# Sequence changes at a nanobody interface with a HisA/HisF family protein

The starting design is a 126-residue nanobody that rests, mainly through CDR2 and CDR3, against a HisA/HisF family protein from Methanobacterium. All structures and outcomes here are computed, from predicted complexes evaluated at their interface, and none is measured.

Target sequence: MIIPVLDLKKGEAVSGKSGMRETYKPLKTVFHDSSDPVAITQALKDEGYKRIYIADLDAINGSGSNLQIAGEINNILPVMLDSGVNSFKGIEKILDTVNKVIIATETIKSLDDLDVIFSQSLKQDLIMSVDVKNGHILGKYIKANFNEVLKKIQKIKPLEVILLDISRVGTVKGFDHALIDSFNVIDSELILGGGITAEDVKELNVLGIENFLVGTALHKGIINHY

Starting nanobody: EVQLVESGGGLVQAGDSLRLSCTASGRSVSSYLMAWFRQAPGKEREFVSVINLSLDLTDYADSVRGRFSISADSAKNTVYLQMNSLKPEDTAVYYCAVVEGYGGRKPRLAKYVSHWGQGTQVTVSS

Backbone model:
Amino acid sequence: MIIPVLDLKKGEAVSGKSGMRETYKPLKTVFHDSSDPVAITQALKDEGYKRIYIADLDAINGSGSNLQIAGEINNILPVMLDSGVNSFKGIEKILDTVNKVIIATETIKSLDDLDVIFSQSLKQDLIMSVDVKNGHILGKYIKANFNEVLKKIQKIKPLEVILLDISRVGTVKGFDHALIDSFNVIDSELILGGGITAEDVKELNVLGIENFLVGTALHKGIINHY
Amino acid sequence: EVQLVESGGGLVQAGDSLRLSCTASGRSVSSYLMAWFRQAPGKEREFVSVINLSLDLTDYADSVRGRFSISADSAKNTVYLQMNSLKPEDTAVYYCAVVEGYGGRKPRLAKYVSHWGQGTQVTVSS
């Protein structure tokens, strides 16, 4: 399944390059003649997409919120939202508005906080994201290796895990298949993101990877609905 | 090209321990995902345990968790399954496997097995 990606900043869909988020511009997409995220989502639904990934860049950076717009999008397609939340109280507020909340290694305060968050929430309401930059776990507050994160995943048993290569977000450089080898022991549905190509989708489907976050390649019309 | 030879099966009593071995040839066990499966009489082949040796990470079916332990010796190109507190329900042919895919959920992991061993019989009497 191809899961469309929209990044939101100041109420509009935006695009940027390889983790350089301060250079974002209004999104140009083959699906709609503007950067209006609600209109783009409606066009994506009309094309047969079933889910949507939203990054609230203002919330992640602490400069604002696009939660109301994410809620309008959620009325069209089920939203999985990354807004940088790292506590149960923050998650509870968001679940009134969107379908699923993403808990990312980039913004969680400790690996042990994952135990608390997942014990206090329904597993179907949460997605864990493992954010990777230049081959290493990305975290504002945590310094963890793959082994430590994977052991936490094996303990918590989330239903879905995003493996997101931040170094390749906003590109079409392809996914780093070596990253997947570390995740072949977990019992979660793996969702891959960062630089996804049509070749990746074809090759990784053969290996049992069924779900992909696709931004740049989708909006450029390079990857179609599967 | 890749051959897997299991050994160490046999007849034991409930509560006993048994250690299975799987020796690989043609490929290093440290380069792949290695797994154990079992097939009881009249049942489908089911997942037992998996190891990623390079990361020293393991996983188990719920039915064996806490009783079975998977390990490997890369110098001997061998994977082990230590089976403790054996029950009659553990009676099966045990298969070593090389997995060359992700598989997602463990029930689907057998679909991505590229090489199977011949199997070794384990029989647990009450």

Residues are numbered sequentially along each chain, not by an antibody scheme. CDR2 lies against the target helix carrying L150, K151 and Q154, and CDR1 touches target N184 and V185. CDR3 spans target segments F183–L190 and L207–E210, which offer hydrophobic side chains, exposed backbone and acidic groups. Each design is made from the best one so far, the incumbent, and compared with it.

## 1. G103Q

Binder G103, in CDR3, only grazes target L207. With G103Q, predicted binding goes down sharply. The design cannot be placed reliably on the target, so its contacts are unknown. Glutamine may be too long for the space available in this loop arrangement.

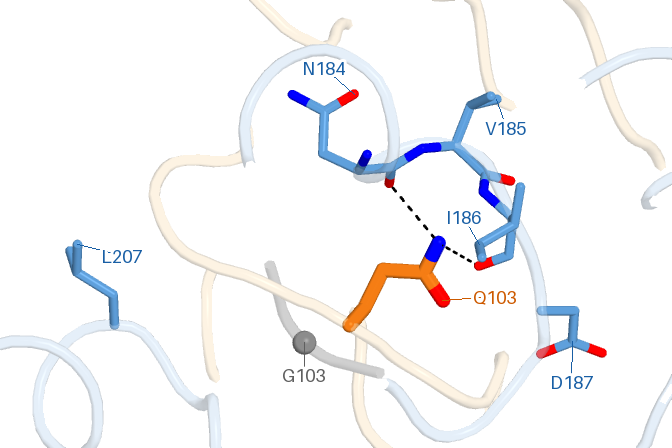
G103Q near target N184–D187 and L207, with the old side chain gray, the new one orange and target residues blue. In every panel, a dashed line is a polar contact in that particular model; some don't hold up in repeat predictions, and the text doesn't count them.

## 2. L33V

Binder L33, in CDR1, rests against target N184 and V185. Following L33V, modelled binding is greatly reduced. No dependable pose emerges; the shorter, β-branched valine may fail to reach this target loop.

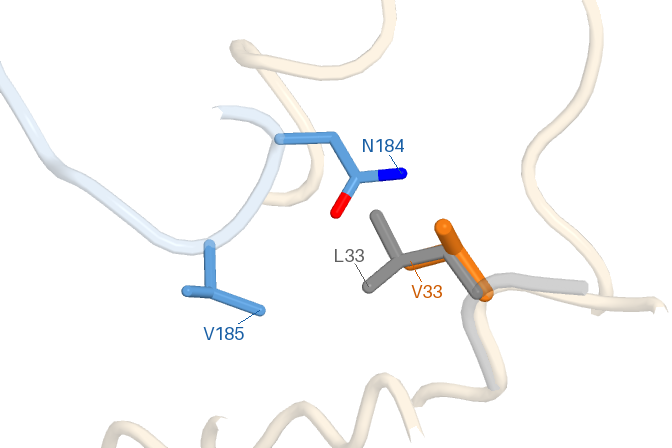
L33V overlaid on the incumbent's pose, with target N184 and V185.

## 3. D59F and R108K

Binder D59, in CDR2, lightly touches target Q154, V185 and D187, while binder R108, in CDR3, forms salt bridges with target E189 and E210. With D59F and R108K, the nanobody is predicted to bind much more loosely. Its placement is uncertain. Lysine may bridge the glutamates less well than arginine's broad guanidinium group, but either change could be responsible.

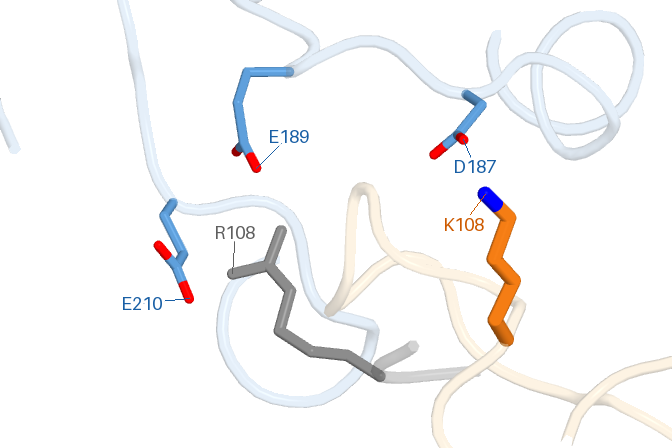
R108K overlaid on the incumbent's pose, with target D187, E189 and E210.

## 4. L55F and Y112R

Binder L55, in CDR2, contacts target S182 and hydrogen-bonds through its backbone to target N147. Binder Y112, in CDR3, lies on target L207 and G208. Placed in the incumbent, L55F and Y112R appear unfavorable to predicted binding. The model gives no trustworthy pose. Added bulk at 55 or charge beside a hydrophobic contact at 112 could contribute.

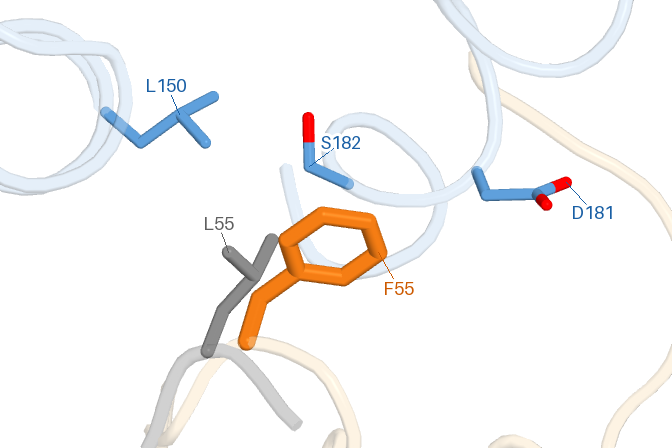
L55F with target L150, D181 and S182.

## 5. Y102R

Binder Y102, in CDR3, nestles among target F183, N184, I186, L190 and I209 and hydrogen-bonds to the backbone of target S188 and L207. Y102R greatly weakens the computed interaction. No reliable complex results, plausibly because a charged side chain suits this largely hydrophobic pocket poorly.

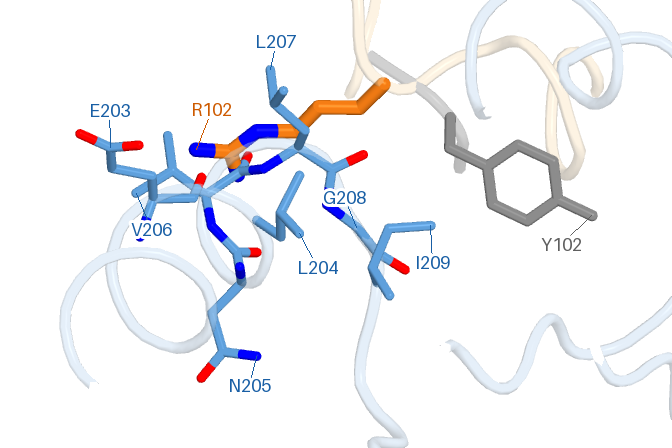
Y102R overlaid on the incumbent's pose, with target E203–I209.

## 6. G104W

Binder G104, in CDR3, brushes target I186, D187 and S188. With G104W, expected binding drops steeply. The new contacts cannot be assigned. Tryptophan may crowd the target loop or prevent a backbone turn that glycine allows.

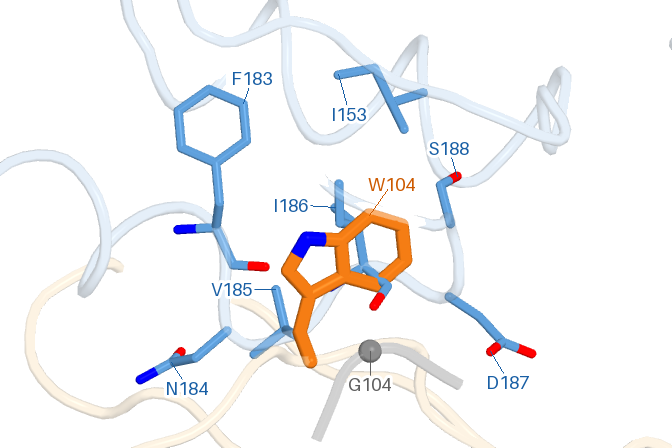
G104W overlaid on the incumbent's pose, with target I153 and F183–S188.

## 7. L33I

This design swaps the CDR1 leucine lying against target N184 and V185 for its isomer. Following L33I, predicted binding is strongly reduced, and the pose is unresolved. Since valine and isoleucine both fare badly, hydrophobicity alone seems insufficient here, and leucine's branching farther from the backbone probably matters.

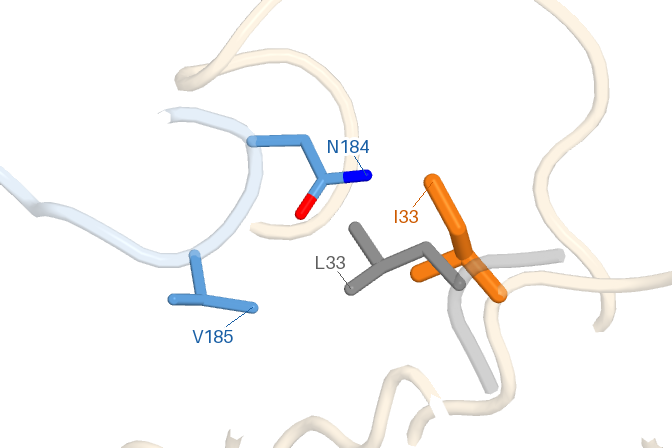
L33I with target N184 and V185.

## 8. K106P

Binder K106, in CDR3, leans on target D187 and hydrogen-bonds to it through the binder backbone. With K106P, the nanobody is expected to bind far more loosely. No convincing pose is found. Proline has no backbone NH to donate, so it probably removes the bond to target D187 and may also distort the loop.

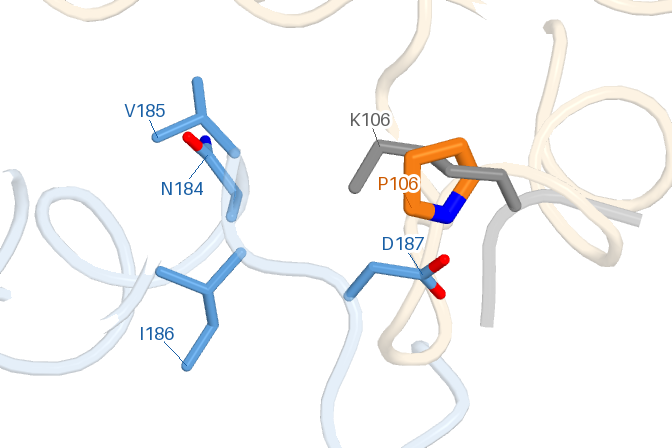
K106P overlaid on the incumbent's pose, with target N184–D187.

## 9. R105P

Binder R105, in CDR3, forms a salt bridge with target D187 and contacts target S188 and E189. R105P appears favorable to modelled binding, and this design replaces the start as the incumbent. P105 keeps the contact with target S188 but gives up the salt bridge. The contacts alone do not explain the gain; proline may stiffen CDR3 in a shape that fits the target.

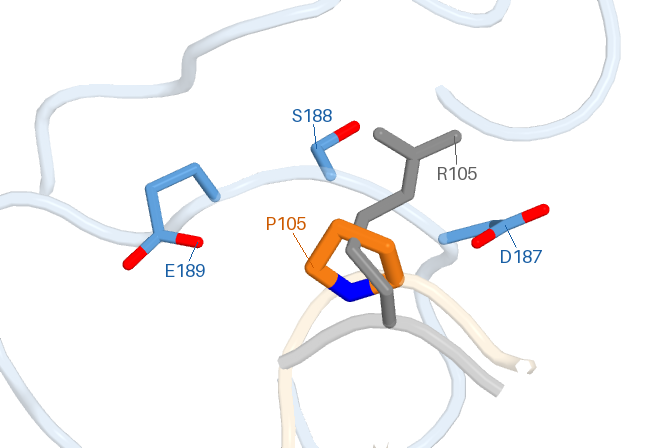
R105P with target D187, S188 and E189.

## 10. L57K

Binder L57, in CDR2, sits against target L150, K151 and V185. L57K severely weakens the predicted interaction, leaving no well-defined pose. The likely cost is putting a positive charge on a hydrophobic patch, next to the like charge of target K151.

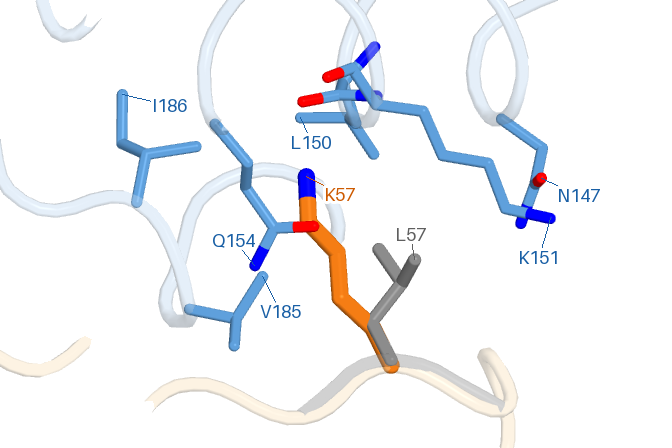
L57K overlaid on the incumbent's pose, with target L150, K151, Q154 and V185.

## 11. G103A and P105L

In CDR3, binder G103 skims target L207 and binder P105 contacts target S188. With G103A and P105L, computed binding falls a long way. The complex is too uncertain to read. Replacing both a glycine and a proline may reshape the loop, although their separate effects are unknown.

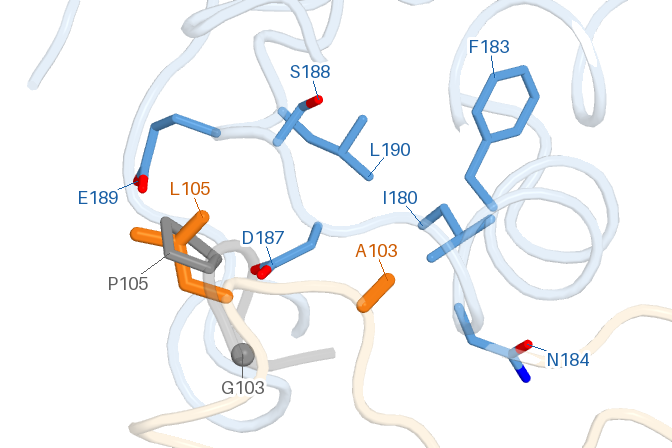
G103A and P105L with target I180, F183, N184 and D187–L190.

## 12. G101F

Binder G101, in CDR3, makes only marginal contact with target L207. Following G101F, predicted binding is reduced. F101 settles against target I180, L207 and I209. However, binder Y102 loses its contact with target N184 and its backbone bond to target L207 while picking up target G208, and binder L55 loses its bond to target N147. The new hydrophobic packing apparently does not repay this rearrangement.

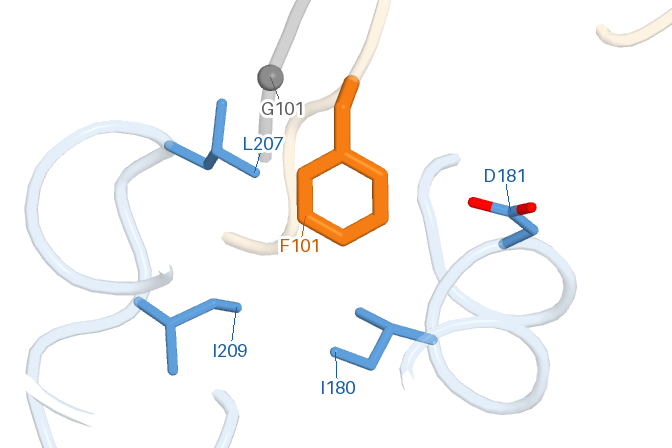
G101F with target I180, D181, L207 and I209.

## 13. T58A and G103N

Binder T58, in CDR2, hydrogen-bonds through its backbone to target Q154, and binder G103 still scarcely meets target L207. With T58A and G103N, the nanobody is predicted to bind more tightly, and both changes join P105 in the incumbent.

A58 keeps the bond to target Q154. N103 lies against target N184, L190 and I209, bonds to the backbone of N184, and takes over the backbone pairing with target L207 from binder Y102. That tyrosine trades target N184 for G208. Binder K106 gains contact with target V185 and a bond to the N184 backbone, while binder L55 loses its bond to target N147. Asparagine, shorter than glutamine, may fit the pocket while satisfying backbone groups there, but neither change is tested alone.

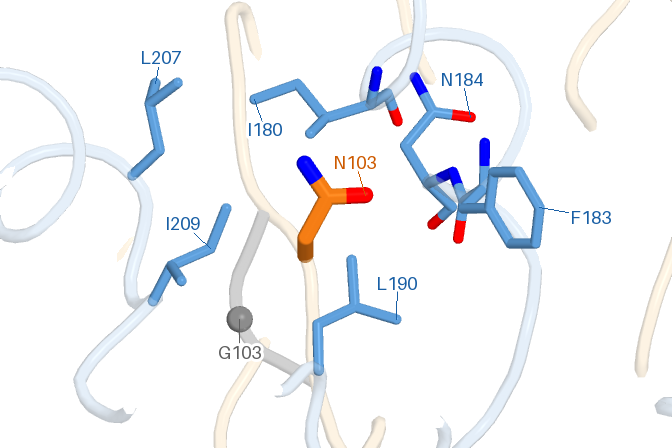
G103N with target I180, F183, N184, L190, L207 and I209.

## 14. L57D and N103V

Binder L57 covers target L150, K151 and V185, while binder N103 occupies the pocket by target N184, L190 and I209. In the incumbent, L57D and N103V appear highly unfavorable to predicted binding.

D57 retains only target V185. V103 keeps the backbone pairing with target L207 and adds contacts with target I180 and F183, but loses the bond to the N184 backbone. The salt bridge to target K157 passes from binder D59 to D62, and binder R108 gains one with target E210. Lost helix packing, the lost hydrogen bond, or both may explain the decline.

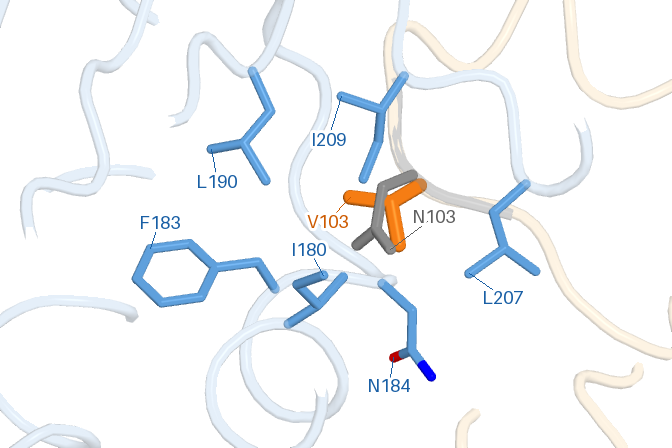
N103V with target I180, F183, N184, L190, L207 and I209.

## 15. K106Y

Binder K106 now bonds to the backbone of target N184 and I186, touches target V185 and D187, and keeps its own backbone bond to D187. K106Y strengthens the modelled interaction and is carried forward. Y106 preserves that backbone bond, lies along target V185, I186 and D187, and hydrogen-bonds to the V185 backbone. Binder D59 gains contact with target Q154, and binder R108 a salt bridge with target E210. The ring probably covers this loop better than flexible lysine does, while keeping the NH that proline lacks.

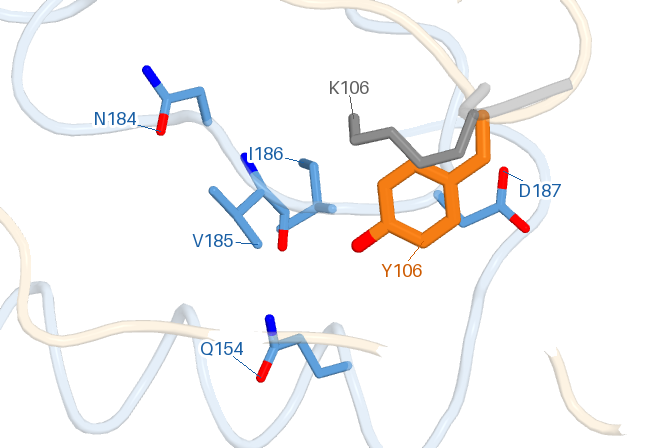
K106Y with target Q154 and N184–D187.

## The final design

The best design is design 15, which carries T58A, G103N, R105P and K106Y. It is predicted to bind far better than the start, with a confidently modelled interface.

Final sequence: EVQLVESGGGLVQAGDSLRLSCTASGRSVSSYLMAWFRQAPGKEREFVSVINLSLDLADYADSVRGRFSISADSAKNTVYLQMNSLKPEDTAVYYCAVVEGYNGPYPRLAKYVSHWGQGTQVTVSS

In the final model, binder N103 contacts target I180 and I209 and bonds to the backbone of target I180, F183 and L207. Its side-chain partners vary between models, whereas the L207 pairing persists. Binder Y102 rests only on target G208.

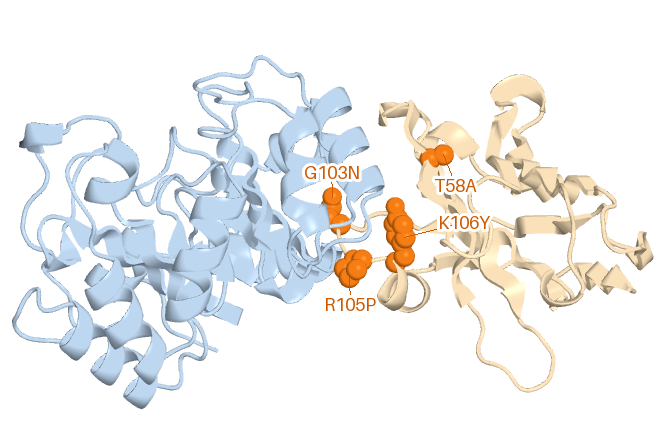
The whole final complex, with the target pale blue, the binder pale orange and side chains that differ from the start as orange spheres.

## What this target wants from a binder

The predictions favor a CDR3 that combines packing with hydrogen bonds to the target's exposed backbone. Proline suits binder position 105, and tyrosine at 106 covers target V185–D187. Asparagine at 103 serves the pocket beside target I209, although its benefit is seen only together with T58A. Binder R108, facing target E189 and E210, and Y112, on target L207 and G208, are worth keeping on the evidence of paired changes. Outside CDR3, the predictions favor leucine at binder positions 33 and 57, while position 58 bonds to target Q154 through its backbone.

They disfavor β-branching at binder position 33, charge at 57, arginine at 102, glutamine at 103, large aromatics in place of G101 or G104, and proline at 106. Added hydrophobic contact does not by itself ensure better predicted binding.